# Minibinder substitutions against glucose PTS transporter subunit EIIB

The target was the glucose PTS transporter subunit EIIB from Aeromonadaceae.

Target sequence: MVKMQDFKRLFAAALGHKEEKSAEAPLSRLDEAAITALIAAFGGRDNIVGFDACLTRLRVRVNALQPVDSEALQRLGAIGVIIIGDEVQAIFGKRSDNLRRDLGQWFELHEPEQH

Starting binder sequence: PSKDERLTQRLARFMKREKPGMSPEMMRFVANTLRDLLENDENFSMNFSESDESSPEFPILLEAIFDTVLKIALRRLAQ

Predicted complex (target, then binder):
């Protein structure tokens, strides 16, 4: 006979094991919403010319600085923002390469369709 | 003190703590380069919040500032 407390322990263990791996798992709704907000903070899809990451920085080259919202970047978790010419460096720490990867996936999924 | 002067002072303390192989003269040159960029370079800016200054992750920002400003400072020496 299985008790309800045993199910709760098994369910809690399953929740703690939510890093169930699929190497190519698609963006979740929460991840997509976060990435969409990140793109908006850089001034939108068409303002982003290119992006890269180092160990602690997400580096994004933009067409124009005026629509870039550094306060939004900080609300999204950037410790600070360094702007040098047309390059915006958002200091996300260890998350920077994950964000670069998510940006790449977003652009692949949302490439303009030719008619 | 201003946000820019606090940042410059923090960078100086960061270099003393984390870059002990750097000469005091070079530390001053890097700090002065940051001060000049903040005051005079229209294409250089920095944004961070006062609450982030208290964060244990703030040294990550200081390392990024150091790397960026050092490159600029060394370029200025080479003229």
């Amino acid at each position: 006979m299985v008790k309800m407390q045993d199910f709760k322990r098994l369910f809690a263990a399953a929740l703690g094991h939510k890093e169930e791996k699929s190497a190519e798992a698609p963006l979740s709704r929460l991840d997509e919403a976060a990435i969409t907000a990140l793109i908006a903070a850089f001034g939108g899809r068409d303002n982003i010319v290119g992006f890269d990451a180092c160990l602690t920085r997400l580096r994004v080259r933009v067409n124009a600085l005026q629509p870039v919202d550094s306060e939004a970047l900080q609300r999204l978790g950037a410790i600070g923002v360094i702007i040098i010419g047309d390059e915006v460096q958002a200091i996300f720490g260890k998350r920077s390469d994950n964000l670069r990867r998510d940006l790449g996936q977003w652009f692949e999924l949302h490439e303009p369709e030719q008619h | 003190p201003s946000k820019d002067e606090r940042l410059t002072q923090r960078l100086a303390r960061f270099m003393k703590r984390e870059k002990p192989g750097m000469s005091p003269e070079m530390m001053r040159f890097v700090a002065n380069t940051l001060r000049d960029l903040l005051e005079n370079d229209e294409n250089f800016s920095m944004n961070f919040s006062e609450s982030d200054e208290s964060s244990p992750e703030f040294p990550i920002l200081l390392e990024a500032i150091f790397d960026t400003v050092l490159k600029i400072a060394l370029r200025r020496l080479a003229q």

All structures and outcomes here were predicted by a model, and none was checked by experiment.

## A64→Y

In the starting design, A64 lay in the binder's fourth helix, against target R57 and I91. With tyrosine there, the mutant scored far below the start and was discarded. It could not be placed on the target with confidence. Alanine's methyl group probably let the helix approach closely, leaving too little room for an aromatic ring.

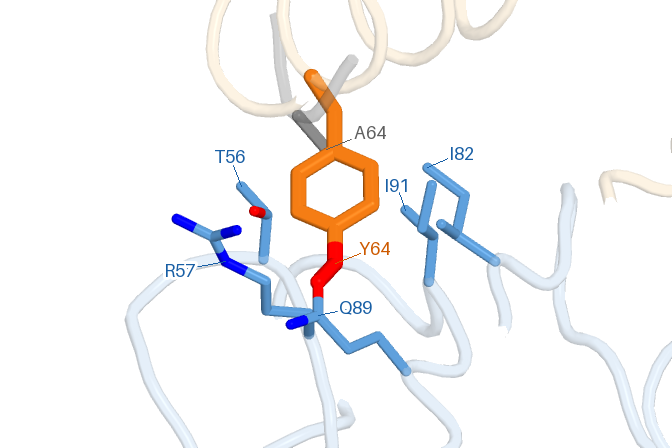
Binder A64→Y, with the old side chain in gray, the new one in orange, and target T56, R57, I82, Q89 and I91 in blue. The close-ups each come from a single predicted structure, whose polar contacts are dashed; a bond that most other predictions lack is treated as absent in the text.

## I60→G

One turn earlier in the same helix, binder I60 rested against target T56 and I79. Its replacement by glycine was predicted to weaken binding greatly, so the start remained the incumbent. No reliable binding arrangement emerged. Glycine both removes a hydrophobic side chain and tends to loosen a helix, and either effect could have been responsible.

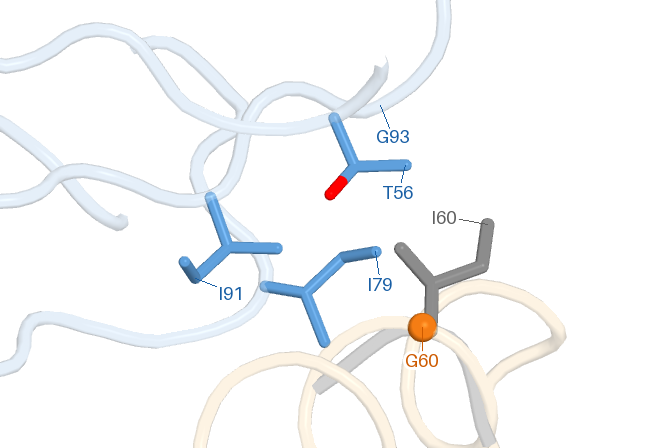
Binder I60→G laid onto the earlier design's pose, with target T56, I79, I91 and G93.

## S45→M

S45, in the binder's strand, formed a hydrogen bond from its backbone to that of target I83. The methionine mutant was far inferior by the score and was dropped. Its position on the target was uncertain. The original contact did not explain this, since methionine can make the same backbone bond.

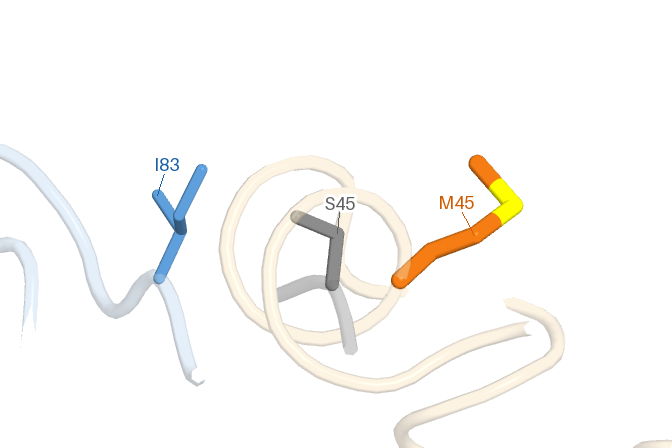
Binder S45→M superimposed on the earlier design's pose, beside target I83.

## D52→M

D52, in the binder's third helix, only grazed target Q74, A78 and I79. Methionine at this position was predicted to stabilize the complex greatly, and the mutant became the incumbent. M52 settled against target I79, which binder E57, I60 and L61 had also touched in the starting design. The likely benefit came from trading a charged group, which is costly to shield from water, for a flexible nonpolar chain that could cover more of the isoleucine.

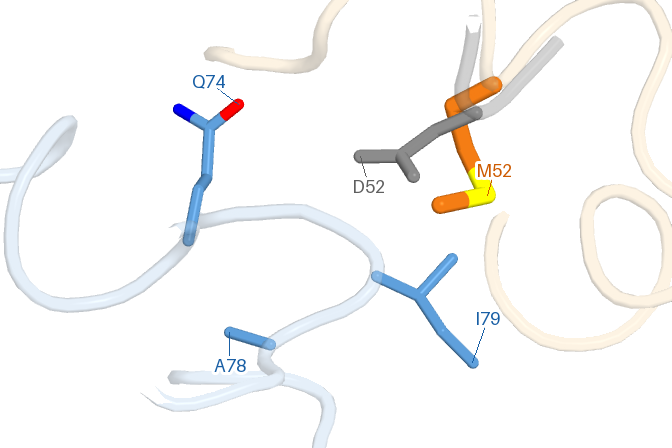
Binder D52→M with target Q74, A78 and I79.

## D67→S

Binder D67 reached from the fourth helix to form a salt bridge with target R57. The serine mutant scored about level with the incumbent, and aspartate was retained. S67 made a hydrogen bond to the same arginine, which suggested that a neutral polar partner could serve about as well as a negative charge here.

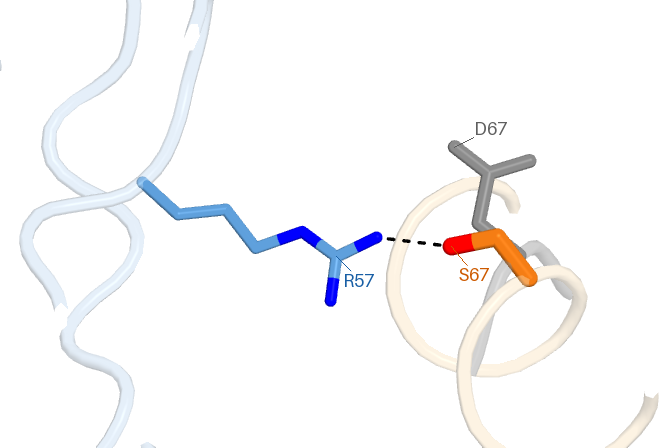
Binder D67→S beside target R57.

## M46→F

M46 projected from the binder's strand onto target I82. Changing it to phenylalanine left the mutant far below the incumbent in score, and the substitution was rejected. F46 still lay against target I82, so no lost partner accounted for the drop. A broad, rigid ring may have fitted poorly where methionine could bend.

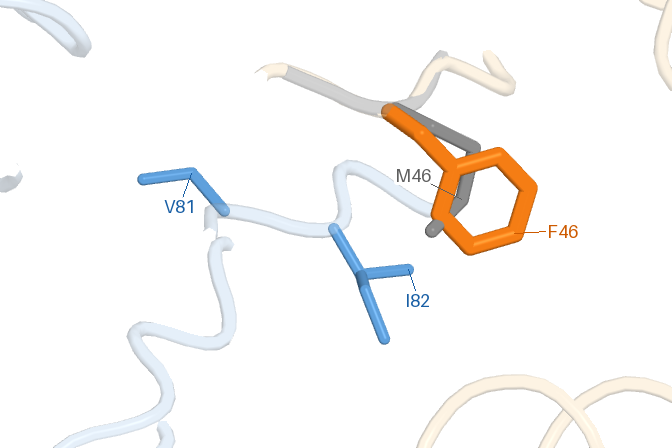
Binder M46→F with target V81 and I82.

## F48→Y

In the loop after the binder's strand, F48 made only light contact with target Q74, I79 and G80. Tyrosine was predicted to strengthen binding, and Y48 joined M52 in the incumbent. The new ring brushed the same residues just as lightly, while binder F44 gained contact with target I82. The added hydroxyl may have suited a partly exposed site or shifted the neighboring strand, but the local contacts gave no clear reason.

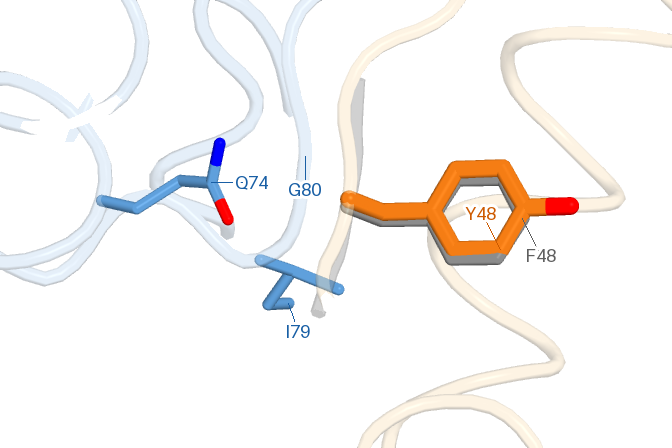
Binder F48→Y with target Q74, I79 and G80.

## F44→W

Binder F44, in the strand, now touched both I82 and I84 of the target. Tryptophan made little difference to the score and was not adopted. W44 kept target I82 but lost I84. Elsewhere, binder N47 gained a hydrogen bond to target S70, binder L61 lost contact with target G80, and binder A64 and T68 lost their hydrogen bonds to target R57. The larger ring seemed to be accommodated by a rearrangement with no net benefit.

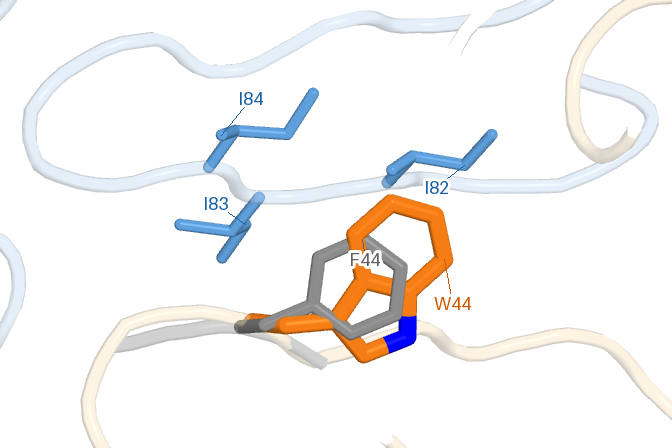
Binder F44→W with target I82, I83 and I84.

## N43→R

N43, in the loop leading into the binder's strand, was hydrogen-bonded to target G85 through the two backbones. With arginine, predicted binding was essentially unchanged, and the incumbent stood. R43 preserved the bond and also leaned on target G85, while binder F44 lost contact with target I82. The tolerance probably reflected a bond that did not require a particular side chain.

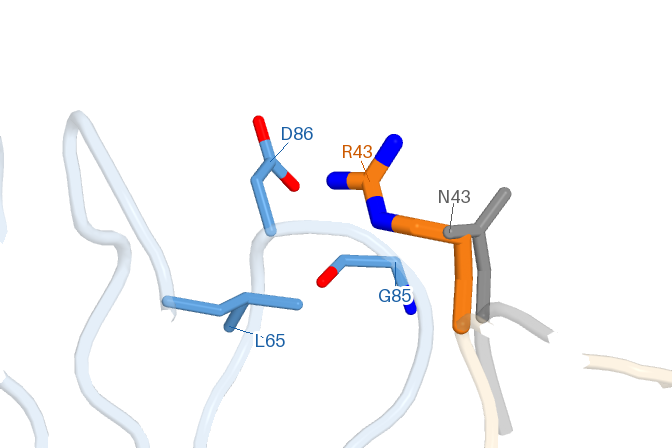
Binder N43→R with target L65, G85 and D86.

## M46→F alongside Y48

In the incumbent carrying Y48, binder M46 still rested on target I82. Phenylalanine in this background was predicted to destabilize the complex and was not kept. F46 maintained that contact, but binder F44 came away from target I82 and binder L61 from target G80. Together with the earlier result, this suggested that the ring crowded its neighbors at the interface.

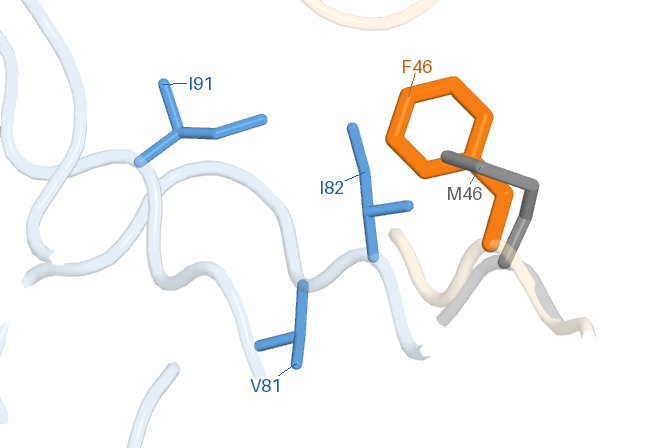
Binder M46→F with target V81, I82 and I91.

## A64→R

Binder A64 lay against target R57 and I91, and by this stage its backbone also formed a hydrogen bond with that arginine. The arginine mutant scored below the incumbent and was set aside. R64 touched both residues but lost the hydrogen bond, and its positive charge sat close to target R57, as did that of binder K71. Repulsion was a likely contributor. Because uncharged tyrosine had also fared badly, the broader inference was that this position needed a small side chain.

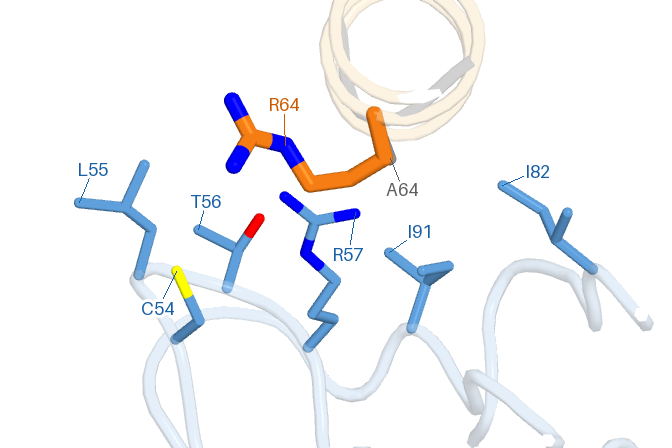
Binder A64→R with target C54, L55, T56, R57, I82 and I91.

## L61→H

In the incumbent, L61 extended from the fourth helix onto target G80. By the score, the histidine mutant was far inferior, so leucine stayed. H61 contacted target I79, G80 and I82, showing that a wider set of contacts need not mean a better design. Its polar ring nitrogens were probably poorly satisfied on this largely nonpolar surface.

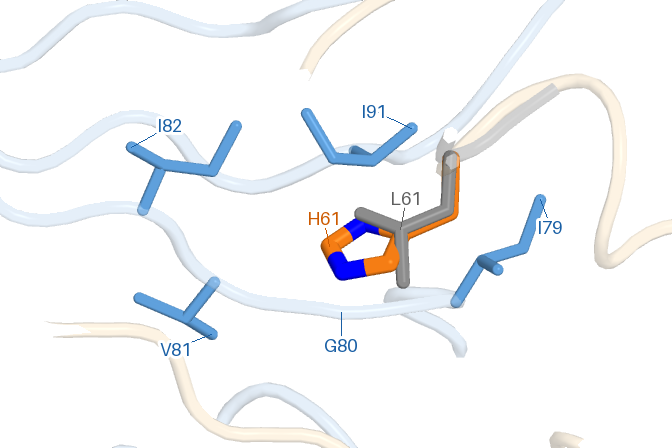
Binder L61→H with target I79, G80, V81, I82 and I91.

## S45→V

Binder S45 still paired with target I83 through a backbone hydrogen bond. Valine was predicted to leave the stability of the complex about the same and was not carried forward. V45 kept the bond and added packing against target I83, and binder N47 gained a hydrogen bond to target S70. Valine's preference for strands might explain why it was tolerated when methionine was not, although the two were tried in different backgrounds.

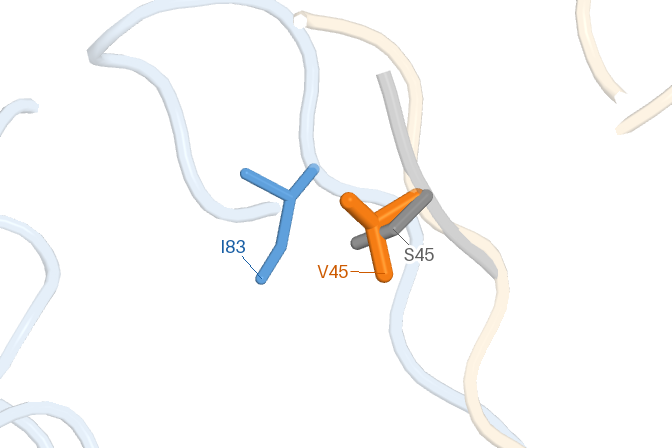
Binder S45→V beside target I83.

## L61→N

Asparagine replaced binder L61, the helix residue covering target G80. The substitution was predicted to weaken binding sharply, and the incumbent was unchanged. The mutant had no dependable placement on the target. As with histidine, a polar side chain seemed a poor replacement for leucine, which could fill the space above a glycine without needing hydrogen-bond partners.

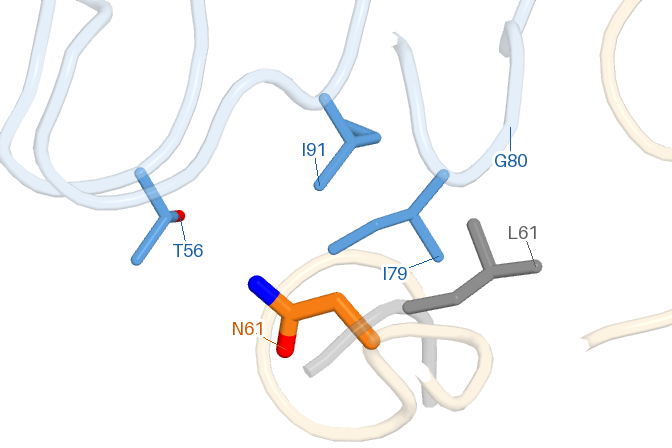
Binder L61→N laid onto the earlier design's pose, with target T56, I79, G80 and I91.

## M46→V

Binder M46, the strand residue lying on target I82, was shortened to valine. This mutant was superior by the score and became the incumbent, with Y48 and M52 retained. V46 itself only skimmed target V81 and I82. Around it, binder L61 gained contact with target I82 and binder N43 with target L65, while binder F44 lost contact with target I82. A compact, strand-favoring residue may have let the surrounding interface settle better, a reading that also fitted both results with the bulkier phenylalanine.

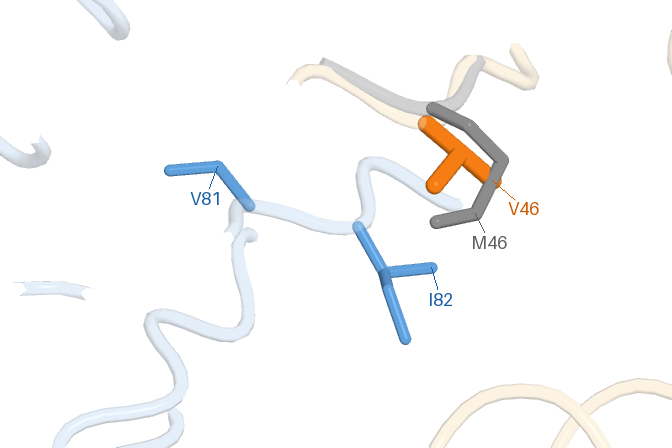
Binder M46→V with target V81 and I82.

## I65→W

I65, in the binder's fourth helix, also sat against target I82. Tryptophan there was predicted to destabilize the complex severely and was rejected. W65 kept the contact, binder N43 gained packing with target G85, and binder D67 with target R57. The positive charge of binder K71 also came near target R57. The large ring may have displaced the helix, with crowding and repulsion outweighing the added contacts.

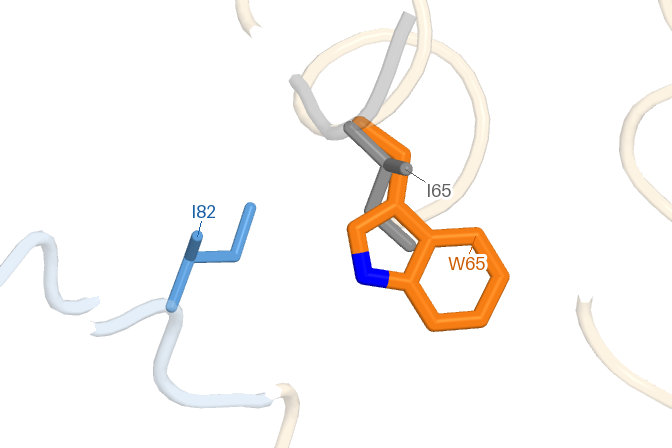
Binder I65→W beside target I82.

## E57→A

Binder E57, earlier in the fourth helix, leaned on target I79. The alanine mutant scored on a par with the incumbent, which was retained. A57 still touched target I79, suggesting that the contact relied on atoms near the backbone and gained little from the carboxylate.

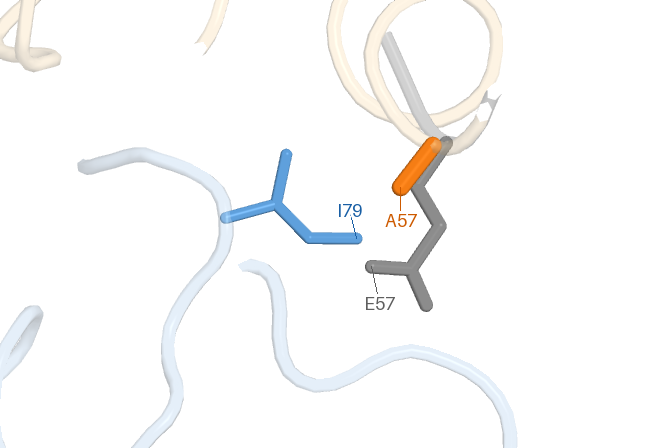
Binder E57→A beside target I79.

## M46→V, F48→Y and D52→M together

The best design carried M46→V, F48→Y and D52→M. It scored far above the start, and its interface was predicted with confidence.

Final binder sequence: PSKDERLTQRLARFMKREKPGMSPEMMRFVANTLRDLLENDENFSVNYSESMESSPEFPILLEAIFDTVLKIALRRLAQ

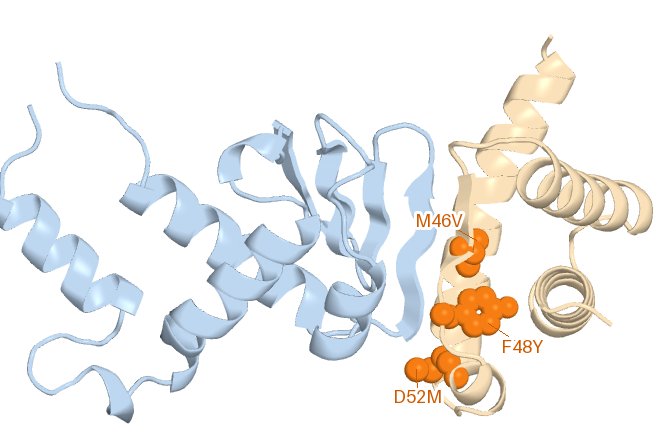
The whole final complex, with the target in pale blue, the binder in pale orange and the side chains that differ from the start as orange spheres.

## What the predictions favored

The predictions favored a binder that paired a strand with the target's strand and covered the adjoining hydrophobic surface with a helix. In the final design, binder N43, S45 and N47 made backbone hydrogen bonds to target G85, I83 and V81, respectively. The backbone of binder S49 bonded to target Q74, and binder F44 covered target I84. Along this part of the binder, valine was preferred at 46 and tyrosine at 48, while arginine at 43, tryptophan at 44 and valine at 45 were tolerated without benefit.

Over target I79, G80 and I82, the favored side chains were nonpolar and nonaromatic: binder M52, I60, L61 and I65. Replacing aspartate with methionine beside target I79 gave the largest predicted gain, whereas binder position 57 needed no more than alanine. Against target R57 and I91, binder position 64 did best when small. Polar partners lay just beyond it, with binder T68 hydrogen-bonded to target R57 and Q89, and either aspartate or serine at binder position 67 engaging that arginine.

The binder substitutions to avoid, by these predictions, were glycine at 60, polar residues at 61, methionine at 45, large rings at 46, 64 or 65, and added positive charge next to target R57.